The target is a bacterial Tc1-like transposase DDE domain-containing protein, possibly just one domain of it.

Target sequence: MRRQPERLVFIDETSVKTNLTRLRGRACRGQRLRMDAPFGGWGTQTFIAGLTSEGLIAPWVIKGAMDGSAFATYVRDVLTPELTPGTVVILDNLATHRNVEAAEAIRDAKCWFLYLPPYSPDLNPIEQAFSKLKAHLRKMGARTFDDLFKALGDICSMFSPQECWNYFHAAGYVSG

Starting minibinder sequence: QKTLFELIIEFVILAEEMLASGIFSEEEKERLYELYEEIVEANRENPSADSKQIESMIEQLRELIELVEEKDEEARNQ

In silico complex, binder last:
Amino acid sequence: MRRQPERLVFIDETSVKTNLTRLRGRACRGQRLRMDAPFGGWGTQTFIAGLTSEGLIAPWVIKGAMDGSAFATYVRDVLTPELTPGTVVILDNLATHRNVEAAEAIRDAKCWFLYLPPYSPDLNPIEQAFSKLKAHLRKMGARTFDDLFKALGDICSMFSPQECWNYFHAAGYVSG
Amino acid sequence: QKTLFELIIEFVILAEEMLASGIFSEEEKERLYELYEEIVEANRENPSADSKQIESMIEQLRELIELVEEKDEEARNQ
Repeated sequence: MRRQPERLVFIDETSVKTNLTRLRGRACRGQRLRMDAPFGGWGTQTFIAGLTSEGLIAPWVIKGAMDGSAFATYVRDVLTPELTPGTVVILDNLATHRNVEAAEAIRDAKCWFLYLPPYSPDLNPIEQAFSKLKAHLRKMGARTFDDLFKALGDICSMFSPQECWNYFHAAGYVSG
Repeated sequence: QKTLFELIIEFVILAEEMLASGIFSEEEKERLYELYEEIVEANRENPSADSKQIESMIEQLRELIELVEEKDEEARNQ
């Protein structure tokens, strides 16, 4: 009863980058250069997902930084449709996660939410998943947002149930 | 700290199982959600300074669950 890791979903976001510099050499035609390769804003994106004991769920990528409005949209439109009633959603204790609309969406989905204690990265198993994800992204060198999106999709499928269980075990949510 | 957070998780799971059993009245459900929200807020602010407060809220939630179970058992024995 008290040890039901299958009810737990850890939500967090991390920054991810495109390698926009490589596109410069290939987009040197005037029309394509003017439309396809604007400077600024393309280099850093936000990836958000949930980690279960069996895998990553609800992956989402946005351009730029996560704010409260984007977080509420993520929870309402992307996360909760993938949740089973009775799920406990665990969030980092961040100001952007202090969001009444997100809390209401989780309650409307018959789910619960909790905040991690402050300064507790060792209690958040998604940290190890993001470390692996970012290592793979560095190797792939995505050049555009579409490339980044496809790469993230491929990487998300690389997390096996055993590996995710191991992340939960390392953070203290499972025995054995 | 880890012990307190683990207690909160276990208690939310217990509350979910009791709600799924269907023995809570609408008023009892409202009280349960009020206690849960208080626990979430207290844990978010500063759990190290207020662990006794959070533990007291968890005890109140346990007492509510016990009263609802006792009421349901009495109803079944009539």

All structures and binding effects here are computed, not measured, and may be mistaken.

The first mutant, E17→D + L19→Y, is predicted to bind far worse than the starting design, its parent. In the parent's first helix, E17 hydrogen-bonds to target Q4 and L19 rests against target W112. Aspartate has less reach and tyrosine needs more room, but the mutant cannot be placed reliably on the target, so the cause stays open.

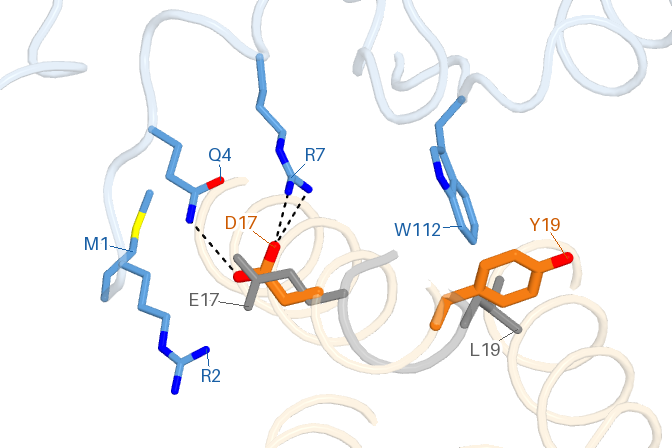
E17→D + L19→Y near target Q4, R7 and W112, with old side chains gray, new ones orange and target residues blue. Throughout, dashed lines are the polar contacts of just the one model drawn; the discussion ignores those that don't recur across predictions.

With E16→A, also in helix 1, the modelled interaction gets much weaker. The glutamate lies against target G86 and W112 and hydrogen-bonds to the tryptophan, whereas alanine only grazes target V88. The binder shifts, its F5 leaving target I90 for L123 and its I13 losing target Q4 and R7. This suggests that E16 helps hold the whole helix in place.

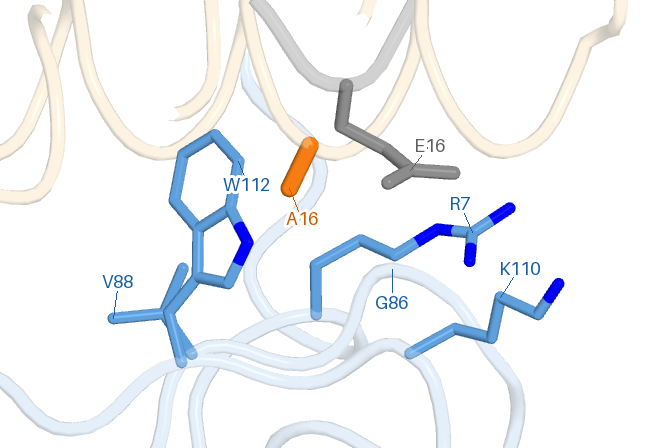
E16→A with target R7, G86, V88 and W112.

K2→R, in the binder's N-terminal loop, is predicted to bind worse. The lysine has no lasting partner, while arginine forms a salt bridge with target D122, touches L123 and hydrogen-bonds to the A171 backbone. Meanwhile, binder Y36 and V40 lose their packing against target F113. New contacts at the edge may not repay losses nearer the center.

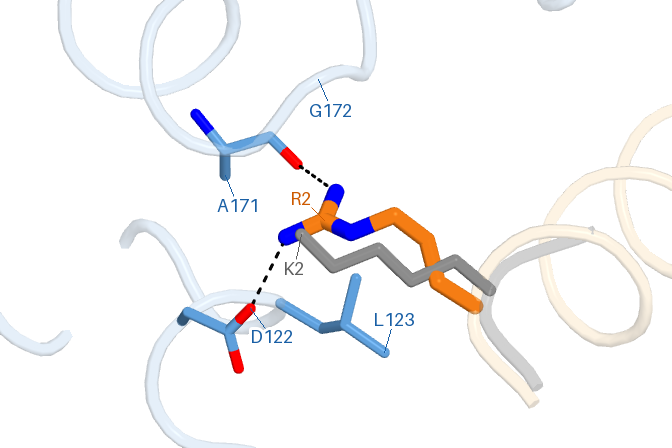
K2→R with target D122, L123, A171 and G172.

Y33→T + R44→K, both in helix 2, weakens the modelled interaction greatly. Threonine gives up the tyrosine's contact with target W112. Lysine still meets target Y115, but loses the contact with target R98 and the backbone hydrogen bond to target N93. Binder V12, A15 and V40 each lose a hydrophobic contact too, and new contacts elsewhere apparently fail to compensate. Either change could be responsible.

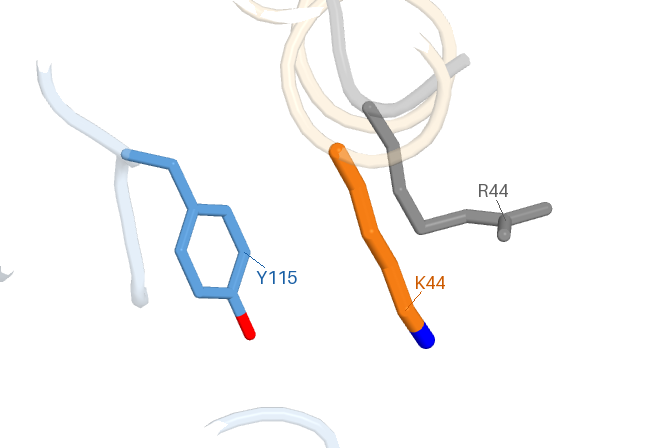
R44→K beside target Y115, with the old binder laid onto the new pose.

The mutant I13→S + L19→V is predicted to bind much worse. Binder I13 lies against target Q4 and R7, whereas serine merely brushes target R3. Valine does not keep the hold that L19 has on target W112, and binder N43 loses its hydrogen bond to the target Y115 backbone. Shrinking two nonpolar side chains plausibly leaves helix 1 fitting less closely, though their effects cannot be separated.

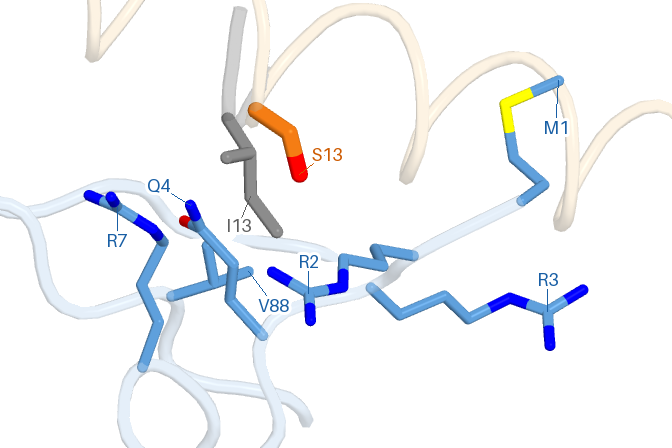
I13→S with target R3, Q4, R7 and V88.

Under Y36→N, in helix 2, the modelled interaction gets stronger. Tyrosine touches target W112 and F113 and hydrogen-bonds to the F113 backbone, while asparagine keeps only the W112 contact. The surrounding packing rearranges: binder I9 gains target L8 and I90, and binder V40 gains target W112. In exchange, binder V12 leaves target L114, and binder A15 and L19 leave W112. The smaller side chain may let the helices settle more favorably. This mutant becomes the parent.

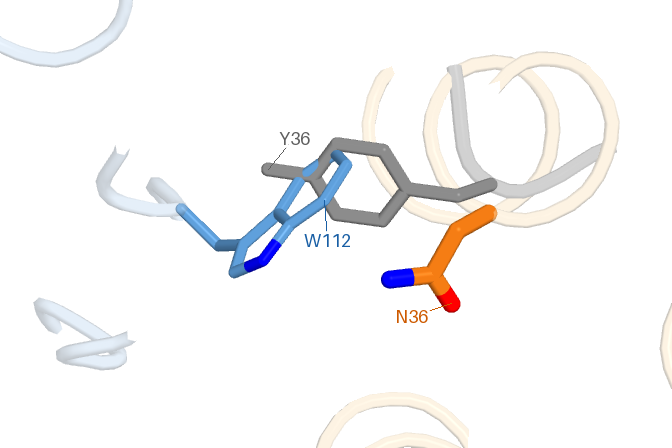
Y36→N beside target W112, with the old binder laid onto the new pose.

F11→N + N36→Y is predicted to bind far worse than this new parent. The restored tyrosine recovers its hydrogen bond to the target F113 backbone, but binder R44 loses its own contacts with F113, and binder P47 leaves target Y115. Position 11, in helix 1, stays off the target with either side chain. Undoing Y36→N probably contributes, and asparagine, a poor helix former, may also unsettle helix 1.

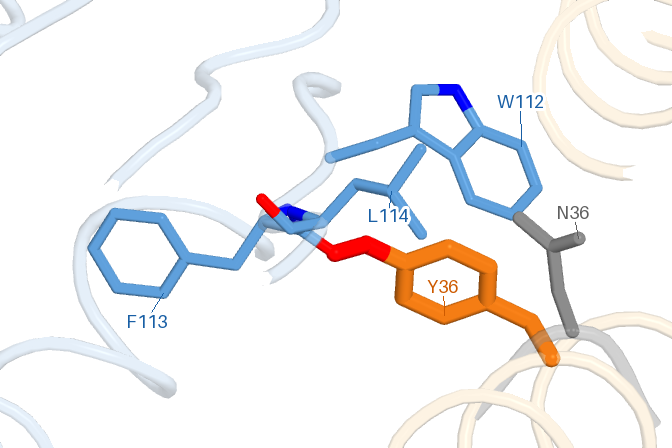
N36→Y with target W112, F113 and L114, the old binder laid onto the new pose.

E37→M leaves the modelled interaction about the same. This helix 2 glutamate forms a salt bridge with target R107, while methionine lies against both R107 and W112 of the target. Nonpolar contact seems able to stand in for the charge pair here. With no clear gain, the parent keeps E37.

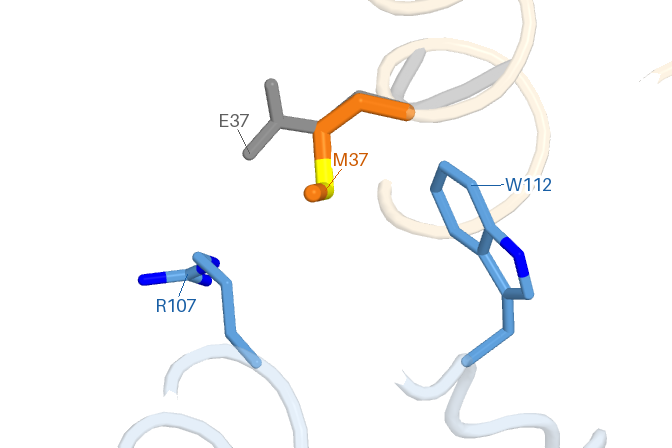
E37→M with target R107 and W112.

Trimming helix 1 with V12→A gives a mutant predicted to bind worse. Both side chains touch target W112, so the contacts alone do not explain the drop. Alanine probably fills the space beside the indole ring less completely than valine.

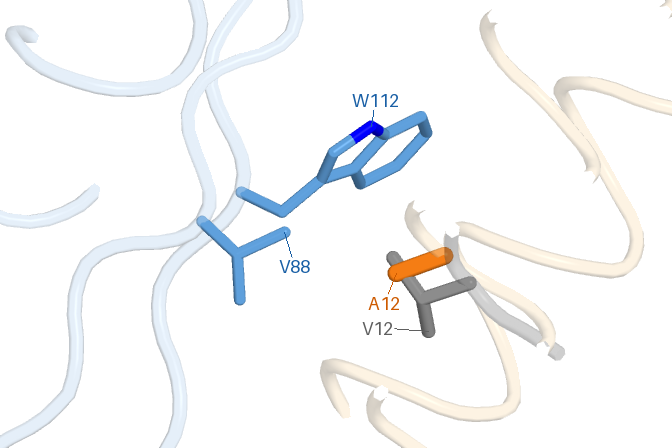
V12→A with target V88 and W112.

For E37→D + N43→I, the modelled interaction becomes far weaker. In the parent, E37 pairs with target R107, and N43, further along helix 2, touches target L114 and hydrogen-bonds to the Y115 backbone. No dependable bound structure emerges for the mutant. An isoleucine side chain cannot hydrogen-bond, and position 37 has already tolerated losing its charge, so suspicion leans toward N43→I, although aspartate could bring its own penalty.

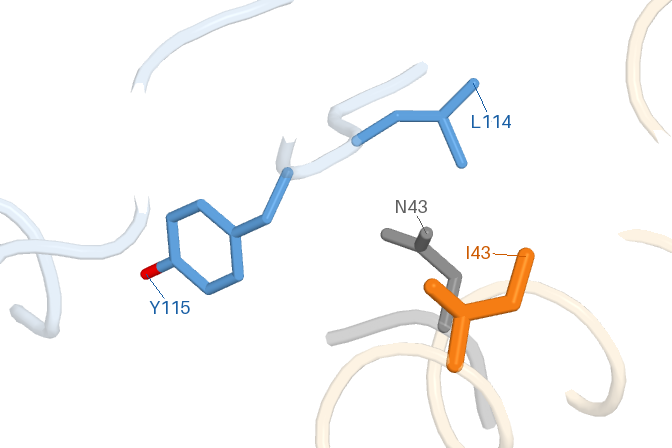
N43→I near target L114 and Y115, with the mutant laid onto the parent's pose.

F5→W + Y33→Q is predicted to bind about as well as the parent. Near the start of helix 1, F5 sits among target I90, L114, L116 and P117. Tryptophan keeps these, adds target Y115 and L123, and hydrogen-bonds to target Y173, which binder I9 no longer touches. Glutamine preserves the contact of Y33 with target W112. The site evidently has room for a larger ring, but the two changes may offset each other, and neither is kept.

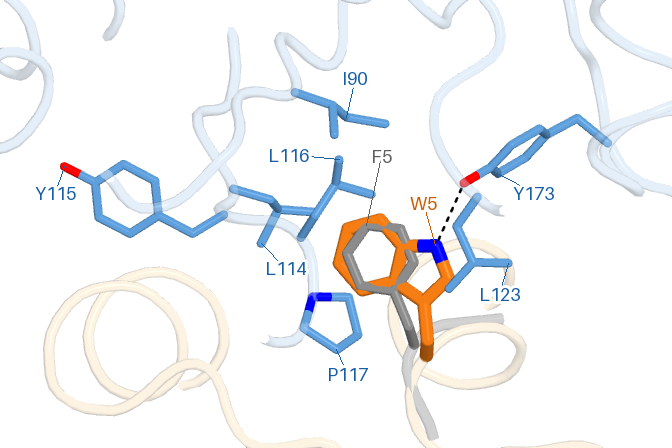
F5→W with target I90, L114, Y115, L116, P117, L123 and Y173.

Little changes in the modelled interaction with I9→V + E45→Q. Valine retains target L8 and Y173 but loses I90, while binder F5 and E6 pick up target Y115 and L123, respectively. Position 45, in helix 2, only skims target R98 with or without its charge. These conservative changes appear tolerated together, and the parent stands.

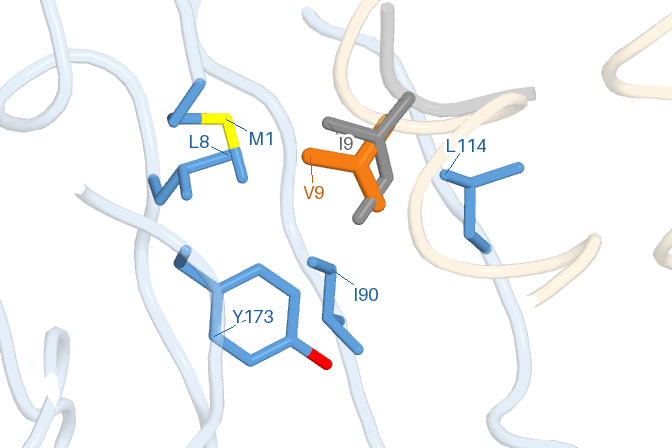
I9→V with target L8, I90 and Y173.

E16→L is predicted to bind worse. Leucine meets target R7 and L8 instead of G86 and W112, and the hydrogen bond is gone. The binder shifts, with its F5 losing target L114 and its V12 and N36 losing target W112. Since alanine also displaces the binder, the likely need here is for glutamate's polar tip, which nonpolar bulk cannot replace.

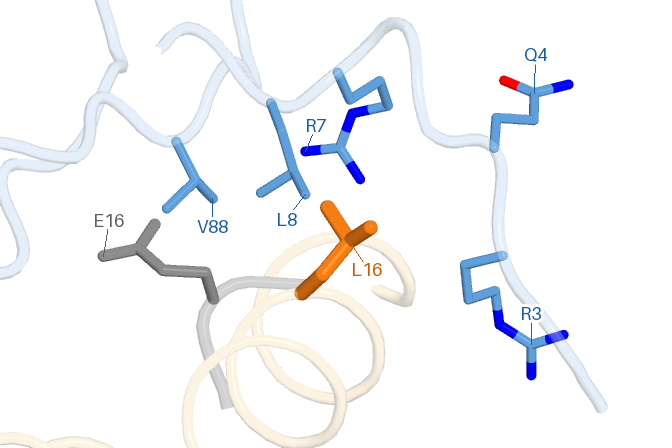
E16→L with target R3, Q4, R7, L8 and V88, the old binder laid onto the new pose.

The modelled interaction gets much weaker with I13→P + E16→D. Proline still touches target R7 and adds a backbone hydrogen bond to it. Aspartate loses target G86, but keeps the hydrogen bond to target W112 and gains a salt bridge with R7. These contacts hardly account for the result. Proline in mid-helix removes a backbone NH and may distort helix 1, though the shorter acid could also be at fault.

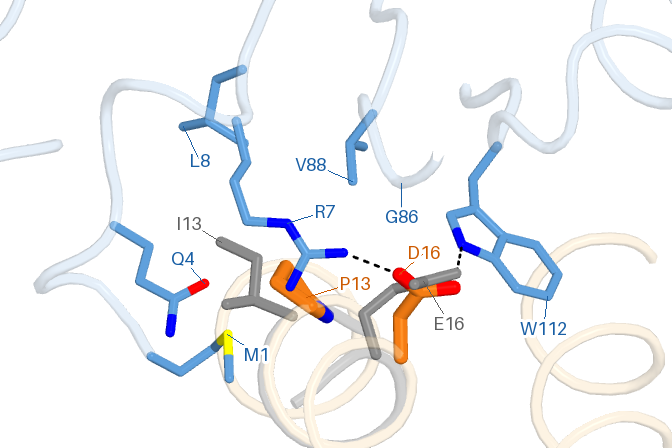
I13→P + E16→D with target Q4, R7, G86 and W112.

F11→A + A20→E is predicted to bind better. Neither position engages the target in the parent, and A11 remains clear of it, but E20 reaches from helix 1 to form a salt bridge with target R7. Binder F5 and N43 gain packing against target Y115, and binder R44 trades target F113 for a hydrogen bond to the target R98 backbone. The new charge pair is a plausible source of the gain, but helix-friendly alanine at position 11 may also help. Both changes are kept.

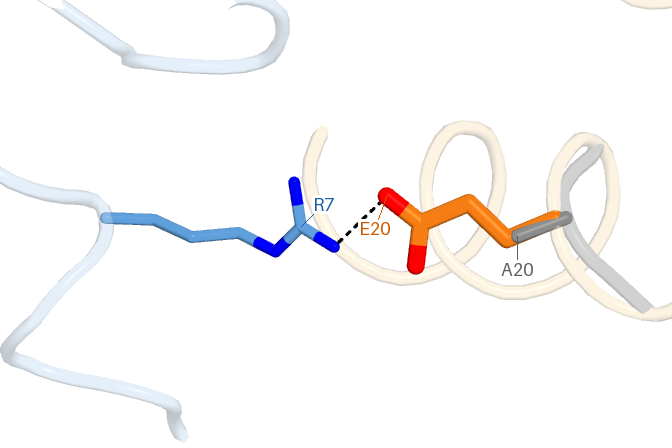
A20→E with target R7.

The best design overall is therefore Y36→N + F11→A + A20→E. It is predicted to bind better than the starting design, and its interface is modelled with confidence.

Final sequence: QKTLFELIIEAVILAEEMLESGIFSEEEKERLYELNEEIVEANRENPSADSKQIESMIEQLRELIELVEEKDEEARNQ

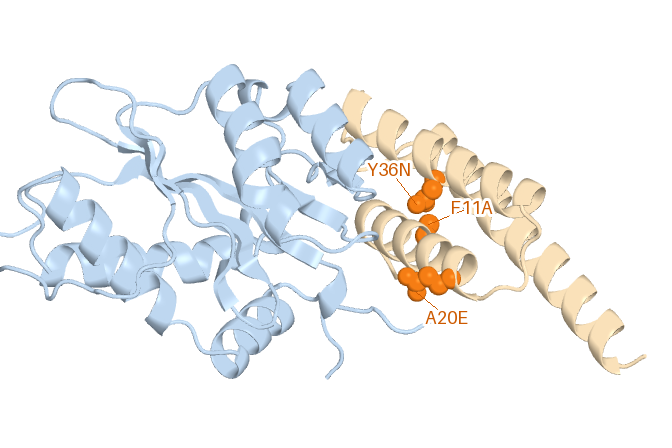
The whole final complex, with the target pale blue, the binder pale orange and the side chains that differ from the start as orange spheres.

The predictions favor a binder that covers the target's W112–P117 stretch and neighboring I90 with two intact helices. On helix 1, that means an aromatic ring at position 5, branched nonpolar side chains at 8, 9, 12 and 13, and glutamate at 16 to hydrogen-bond with target W112. Binder E17 and E20 supply polar partners for target Q4 and R7, though neither is tested alone.

On helix 2, binder Y33, N36 and V40 surround target W112, with asparagine preferred to tyrosine at 36. Position 37 accepts glutamate or methionine beside target R107. Binder N43 and R44 hydrogen-bond to the target backbone at Y115 and R98, respectively, and seem worth keeping.

The predictions disfavor nonpolar replacements at binder position 16, alanine at 12 and arginine at 2. Paired changes also caution against proline or serine at 13, threonine at 33, isoleucine at 43 and lysine at 44. Extra contacts are no guarantee of a better prediction, especially when they come at the expense of the fit around target W112.